# Mutating a minibinder against an S-layer homology protein

The surface this binder covers is a mostly helical face of an S-layer homology domain-containing protein from Actinomycetes. Methionine, phenylalanine and leucine side chains form a broad hydrophobic patch, with a loop tryptophan to one side and charged residues around the edges.

Target sequence: MSKPFCAGFVDDAAPPWQGDVKPTDPYHKEITWLADTGISTGWDDGTFRPWEPINRDAMAAFLYRMAGEPTWDAPAASPFVDVTTKTAFYDEITWLADAGISKGWNDKTYRPLDAINRDAMAAFLYRFVDNLGVPQVVG

Starting binder: NRLRRELRRFLKALDKLEEEFKKSSIKKKNKLVHVARLAKKEIRKALKSDSESEIKYTVKPIDQIIFALMVIFLAEQ

Structure prediction before any mutation:
């Protein structure tokens, strides 16, 4: 069976990984902690089997929904060279960028059809939290 | 079906993550609790919709969000 978090690379990986790809996953400690604490996603055999990552455009749409679909007038001209006003999820992508949650790359691309990697997901979520108010107790 | 079972398992995982966040003394715990609750809200919406496309649309991002929450939490420990 393929490794849980490397599914996209296992099938088509041409270069051999050096030695066992034992804890070559930069998140091995985090994955182990999740399994040890019983926070596992509930796989029947007790193994951790995360789903394959979604694309960056779909994650933008999901985060926009989690934010409550805030009112957003998407710009008439795209800030990204690889995104047009007819690109799927244009409104959500541009909202994510304006909120500072996604920054794209220096070549002004957003890369909407790339699978979001775990570093980007953690960064997106971190910034997402900072852009949503945390309910505060007055006093 | 199988996707709905996965979403219910994700609810339980988020419940456990929320409890771990609440027990902690990390600076960002209220923010992590808030996001865990937003994720659970999305799962409940998907399960109520009876839309198979909505269920499928929700499963993958929630899995990634659970992982990201844990990464952030452990970095703050």
């Amino acid at each position: 069976m393929s490794k849980p978090f490397c599914a996209g690379f296992v099938d088509d990986a041409a270069p051999p990984w050096q030695g066992d790809v034992k804890p070559t996953d930069p998140y091995h400690k985090e994955i182990t902690w999740l399994a040890d604490t019983g926070i596992s996603t509930g796989w029947d055999d007790g193994t951790f089997r995360p789903w394959e990552p979604i694309n960056r455009d779909a994650m933008a749409a999901f985060l926009y929904r989690m934010a409550g679909e805030p009112t957003w007038d998407a710009p008439a001209a795209s800030p990204f060279v690889d995104v047009t006003t007819k690109t799927a999820f244009y409104d959500e992508i541009t909202w994510l960028a304006d909120a500072g949650i996604s920054k794209g790359w220096n070549d002004k691309t957003y890369r909407p059809l790339d699978a979001i990697n775990r570093d980007a997901m953690a960064a997106f979520l971190y910034r997402f939290v900072d852009n949503l108010g945390v309910p505060q107790v007055v006093g | 079906n199988r996707l709905r079972r996965e979403l219910r398992r994700f609810l339980k995982a988020l419940d456990k993550l929320e409890e771990e966040f609440k027990k902690s003394s990390i600076k960002k715990k209220n923010k992590l609790v808030h996001v865990a609750r937003l994720a659970k809200k999305e799962i409940r919406k998907a399960l109520k919709s009876d839309s198979e496309s909505e269920i499928k649309y929700t499963v993958k991002p929630i899995d990634q969000i659970i992982f990201a929450l844990m990464v952030i939490f452990l970095a703050e420990q």

The binder has 77 residues in three helices. Helix 3 runs across target W51, I54, F62, M121 and L125. Helix 1 lies along target W33, I39 and W51, while helix 2 meets target M66, F128 and V129. All structures and outcomes here are computed predictions, and no binding was measured. Each trial starts from the best design so far and is compared with it.

## Trial 1: E6R

Binder E6, on helix 1, rests against target W51, and E6R reverses its charge. The modelled interaction is essentially unchanged, so the mutation is not kept. The arginine lies against target G42 and W43 instead, suggesting room here for a long side chain to find other partners.

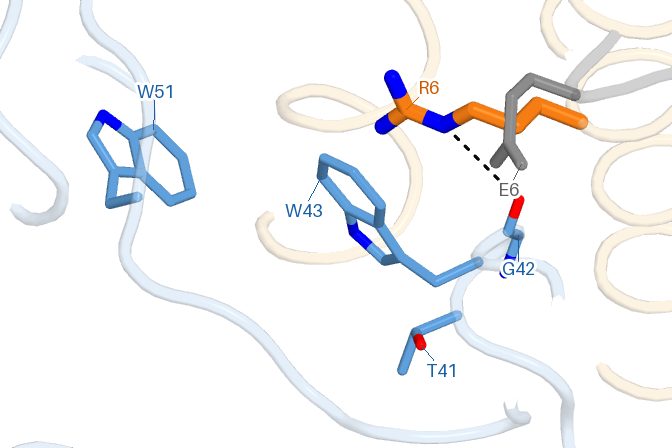
E6R near target T41, G42, W43 and W51, with the old side chain gray, the new one orange and target residues blue. Each close-up shows one of several predicted models, with close polar atoms joined by dashes; some don't hold up in repeat predictions, and the text doesn't count them.

## Trial 2: K31R

K31R replaces a helix 2 lysine that touches target V129 and forms a salt bridge with D130. Predicted strength holds level, and lysine stays. Arginine keeps target V129 and reaches G133 but gives up the salt bridge, so that pairing appears dispensable.

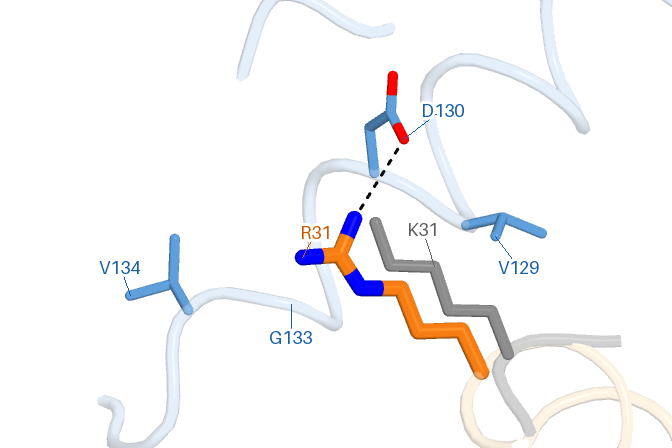
K31R beside target V129, D130, G133 and V134.

## Trial 3: R9K

On helix 1, R9 hydrogen bonds to the backbone of target G42 and pairs with D44. R9K makes no appreciable difference to the modelled interaction and is set aside. The lysine finds no lasting partner, which implies that the arginine's polar contacts contribute little.

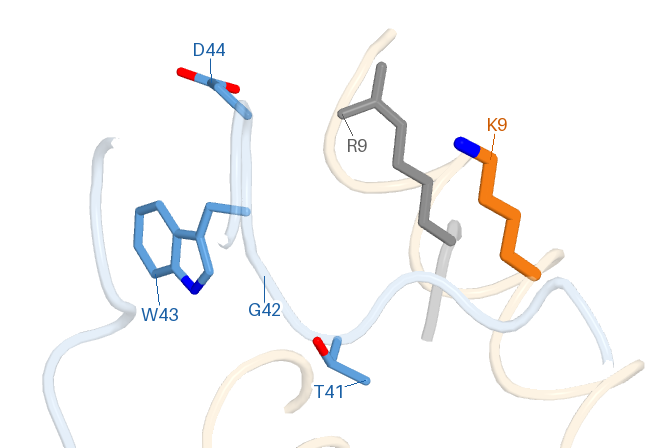
R9K with target T41, G42, W43 and D44.

## Trial 4: V35I and Y57A

V35I enlarges a helix 2 valine lying on target F128 and V129. Y57A removes a helix 3 ring that covers target F62 and R65 and hydrogen bonds to the F62 backbone. The modelled interaction gets weaker, and both mutations are dropped. Isoleucine adds target M66 and L125, while alanine only grazes the tyrosine's partners. Losing the ring is the likelier cause, though neither mutation is tested alone.

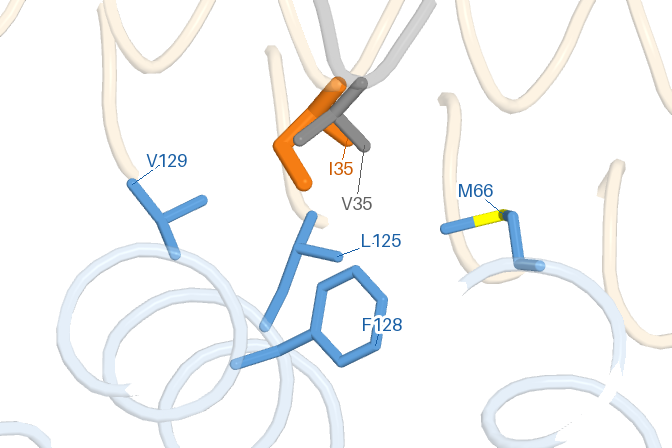
V35I among target M66, L125, F128 and V129.

## Trial 5: A68L

A68, on helix 3, sets its methyl group against target M121 and L125. With A68L the modelled interaction becomes much weaker, so alanine remains. The binder can no longer be placed reliably. The helix probably sits too close to the target here to fit a leucine, however hydrophobic the surroundings.

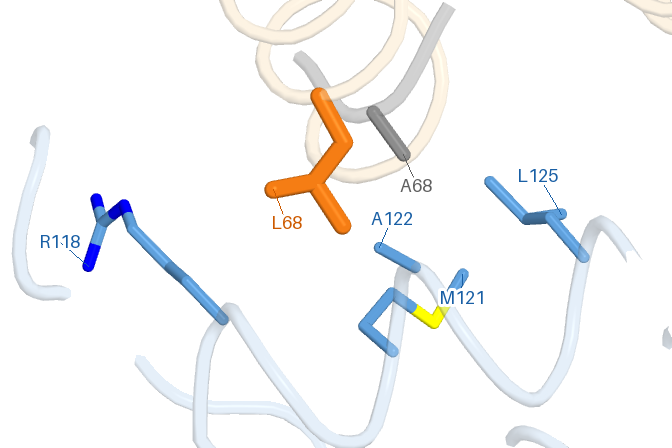
A68L with target R118, M121, A122 and L125.

## Trial 6: A13W, K60L and D63M

A13W puts a large ring where helix 1 touches target I39. On helix 3, K60L replaces a lysine lying on target I54, and D63M an aspartate that contacts target P50 and W51 and hydrogen bonds to the latter's backbone. Together they greatly weaken the modelled interaction and are discarded. No dependable arrangement emerges, so crowding by the tryptophan and loss of the hydrogen bond are only candidate explanations.

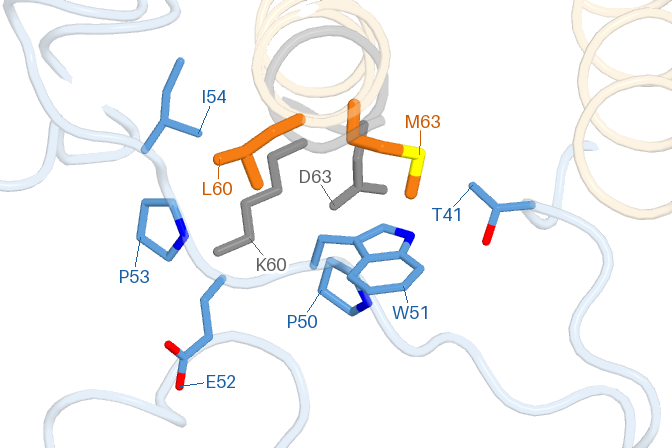
K60L and D63M, laid onto the earlier design's pose, with target T41, P50, W51, E52, P53 and I54.

## Trial 7: K60R

K60R keeps the positive charge at the helix 3 position that leans on target I54. The modelled interaction gets stronger, making this the best design so far. Arginine retains target I54 and adds W51. Its longer reach and flat guanidinium group, well suited to lying against aromatic rings, plausibly let it span this loop.

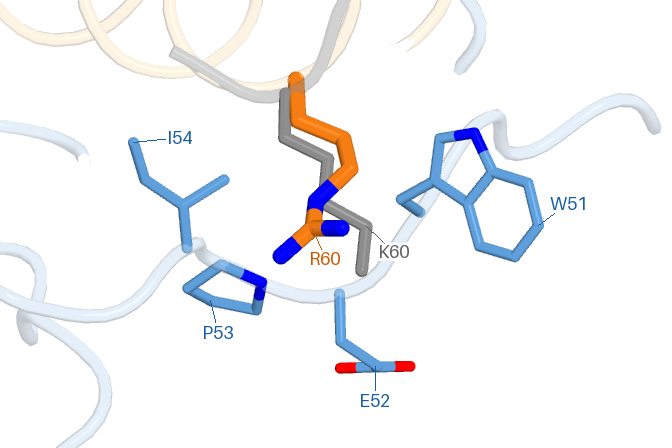
K60R against target W51, E52, P53 and I54.

## Trial 8: A68M

A68M gives the alanine facing target M121 and L125 a flexible, unbranched replacement. The result is a far weaker modelled interaction, and the mutation is rejected. Methionine touches target M121 and A122 but not L125, and binder Q64 loses target P53 and M59. Although binder E76 gains a hydrogen bond to target Y126, even flexible bulk seems to unseat the helix.

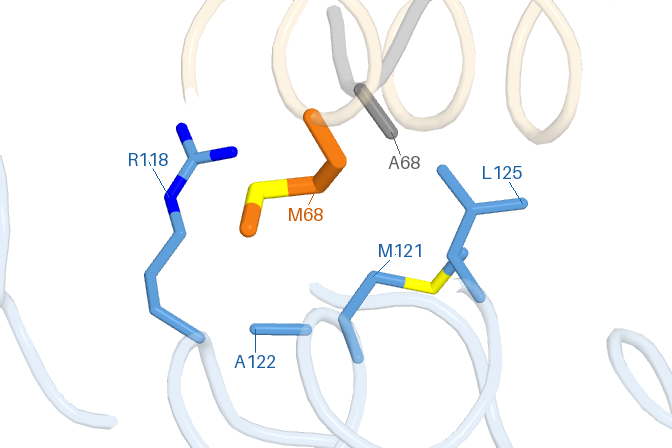
A68M beside target R118, M121, A122 and L125.

## Trial 9: R9Y, L32G and A68Y

R9Y and L32G alter residues that now only brush target S40 and V129, respectively, while A68Y puts a ring where alanine meets target M121 and L125. The modelled interaction weakens sharply, and none is kept. The binder's placement is too uncertain to read contacts from. Crowding at position 68 would match the leucine and methionine results, though glycine may also destabilize helix 2.

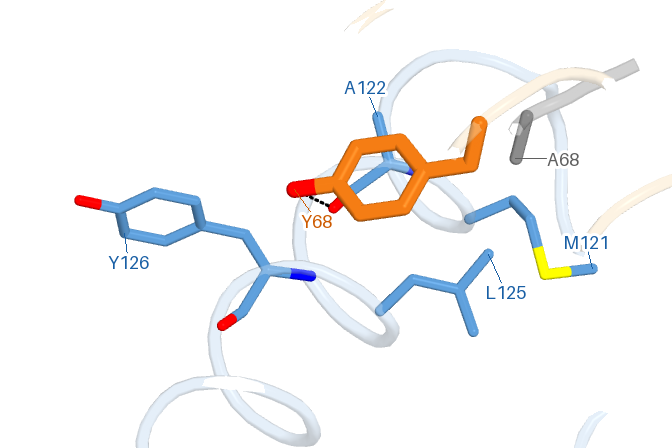
A68Y with target M121, A122, L125 and Y126.

## Trial 10: E6K and K16E

E6K and K16E reverse two charges on helix 1, where E6 now skims target F48, and K16 touches target I39 and hydrogen bonds to the G38 backbone. Little changes in predicted strength, so the pair is left behind. Binder K6 meets target W43, and E16 keeps target I39 without the hydrogen bond. Neither charge appears critical, unless their effects cancel.

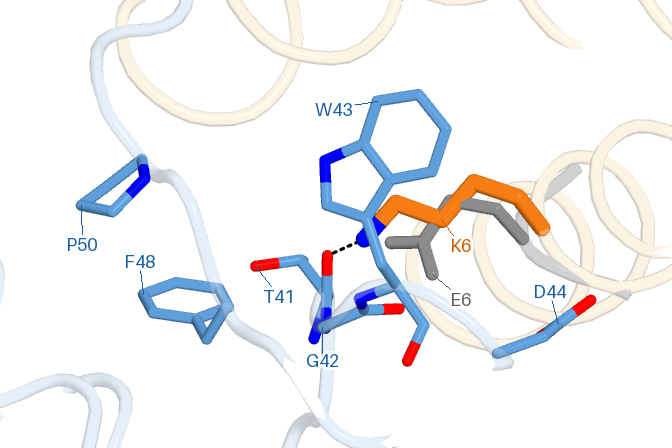
E6K near target T41, G42, W43, D44, F48 and P50.

## Trial 11: L3E, P61E and L69T

L3E changes a helix 1 leucine in marginal contact with target W51. On helix 3, P61E replaces a proline nestled among target I54, M59 and F62, and L69T a leucine on target L125. The modelled interaction comes out much weaker, and all are dropped.

Binder E3 has no stable partner, T69 still touches target L125, and E61 keeps target F62 while pairing with R65. Binder E54 loses its own salt bridge to that arginine. A carboxylate in a hydrophobic spot is a likely cost, but its effect is not isolated.

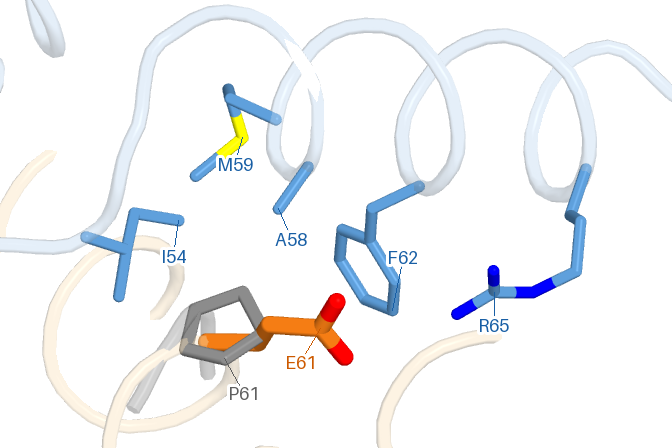
P61E among target I54, A58, M59, F62 and R65.

## Trial 12: L32M and M70R

L32M replaces the helix 2 leucine just reaching target V129, and M70R puts a charge where helix 3 lies on target E30, W33 and L34. The modelled interaction strengthens, and both join K60R in the best design so far.

Binder M32 settles on target V129, R70 meets target W43, and the whole binder shifts. Its K16 and L17 leave target I39, while its V71 gains target I31 and L34. The benefit may come from this reseating, and cannot be assigned to either mutation alone.

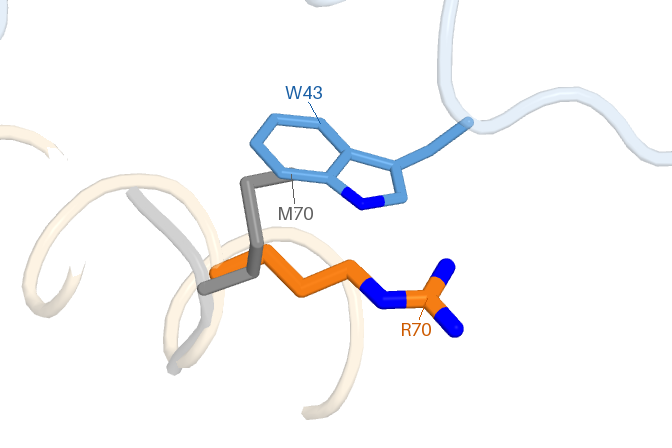
M70R with target W43, the old binder laid onto the new pose.

## Trial 13: R60K, I65V and E76L

These mutations all fall on helix 3. R60K removes an arginine that now contacts target W51, E52 and I54 and hydrogen bonds to the E52 and P53 backbone. I65V shortens a side chain on target F62, M66 and L125, and E76L replaces a glutamate on target Y27. A large weakening of the modelled interaction follows, so none carries forward.

Lysine keeps target I54 and pairs with E52 but loses the backbone bonds. Valine makes only glancing contacts, and leucine hardly reaches target Y126. Trial 7 suggests that the reversion matters, and looser hydrophobic packing may add to it.

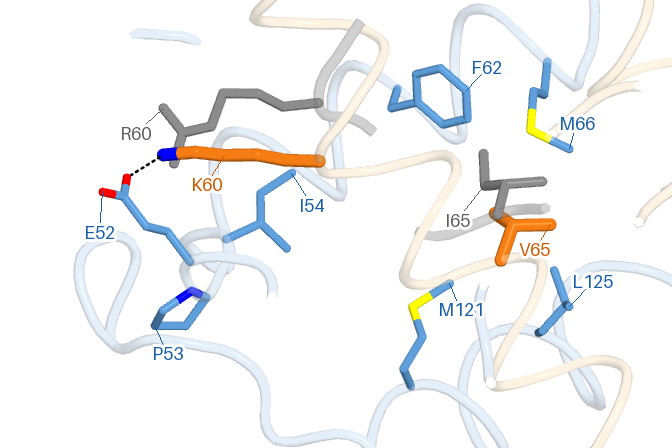
R60K and I65V with target E52, P53, I54, F62, M66, M121 and L125.

## Trial 14: H34L, I62T and I65V

H34L changes a helix 2 histidine touching target L132 and P135. On helix 3, I62T alters an isoleucine on target F62, and I65V again trims the one on target F62, M66 and L125. This combination weakens the modelled interaction and is not adopted. Leucine keeps only target L132, threonine scarcely meets target F62, and valine loses target M66. Thinner coverage of the hydrophobic patch is a reasonable explanation, especially as binder Y57 also stops packing against target F62.

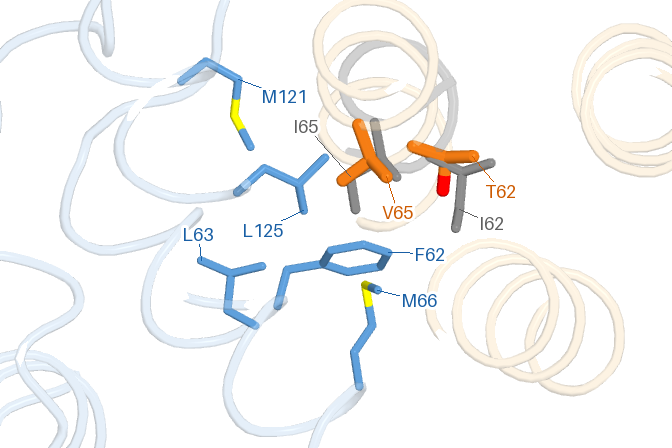
I65V and I62T facing target F62, L63, M66, M121 and L125.

## Trial 15: F67I

F67, on helix 3, lies against target R118. F67I leaves the modelled interaction about as strong as before, and phenylalanine is retained. Isoleucine only brushes target L34, so the ring's contact apparently matters little in this arrangement.

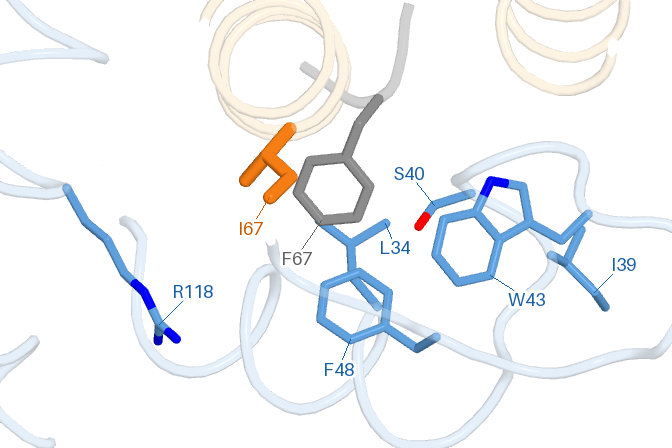
F67I near target L34, I39, S40, W43, F48 and R118.

## Trial 16: K23A, P61A and L74K

K23A removes a helix 1 lysine with no regular target partner. On helix 3, P61A replaces the proline on target I54, M59 and F62, and L74K a leucine grazing target L34. The modelled interaction grows stronger, and this becomes the best design so far.

Binder A23 remains unengaged, A61 touches only target F62, and K74 lies along target L34 and S40. Binder Y57 gains target I54 and a hydrogen bond to the A58 backbone. Alanine may make helix 3 more regular without the charge that glutamate brought, but the other mutations could also be responsible.

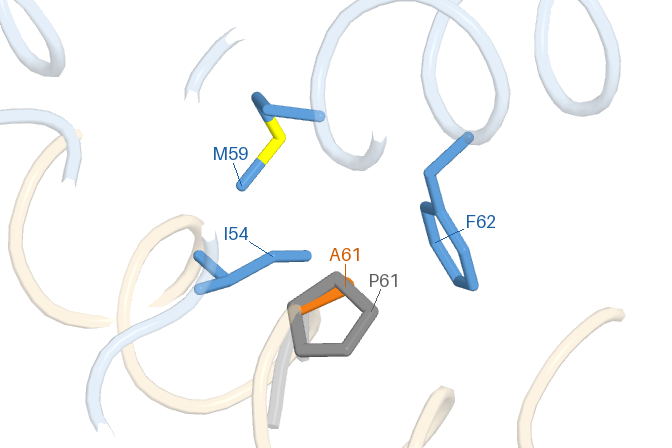
P61A beside target I54, M59 and F62.

## Trial 17: E6Y

Binder E6 is once again against target W51, and E6Y makes it aromatic. The modelled interaction stays much the same, so glutamate remains. Tyrosine contacts target P50 and W51 and hydrogen bonds to the F48 backbone. These added contacts do not explain the flat result.

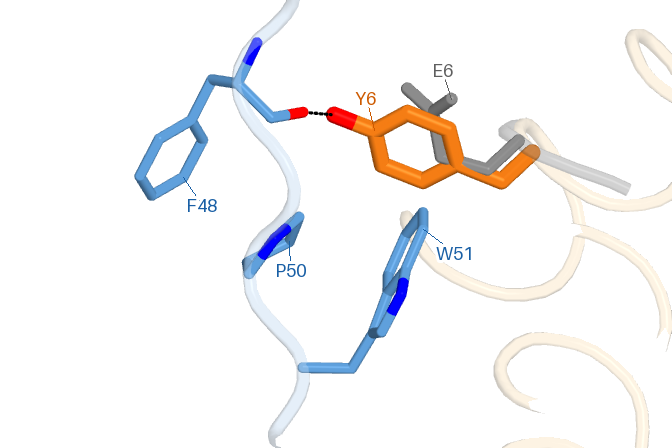
E6Y with target F48, P50 and W51.

## The final design

The best design overall comes from trial 16 and carries K23A, L32M, K60R, P61A, M70R and L74K. Its modelled interaction is far stronger than the starting binder's, and its interface is predicted with confidence.

Final binder: NRLRRELRRFLKALDKLEEEFKASSIKKKNKMVHVARLAKKEIRKALKSDSESEIKYTVRAIDQIIFALRVIFKAEQ

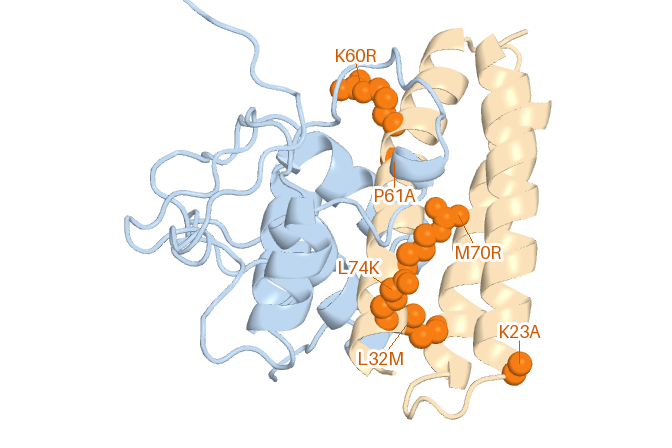
The final complex, with the target pale blue, the binder pale orange and side chains that differ from the start as orange spheres.

## What this target wants from a binder

The predictions favor a closely seated helix 3. The clearest preferences are arginine at binder position 60, which engages the target loop from W51 to I54, and a small residue, alanine, at 68 against target M121 and L125. Combined mutations suggest keeping binder Y57, I62 and I65 as large side chains around target F62. Helix 2 supports them in the model, with V35 on target F128 and V129 and E42 paired with target R65.

Binder M32 with R70, and A23 with A61 and K74, are favored as groups, their individual contributions unknown. The substitutions tried at binder positions 6, 16, 31 and 67, like R9K, make little predicted difference. The predictions argue most firmly against bulk at 68, and more tentatively against an acid at 61 or smaller side chains at 57, 62 and 65.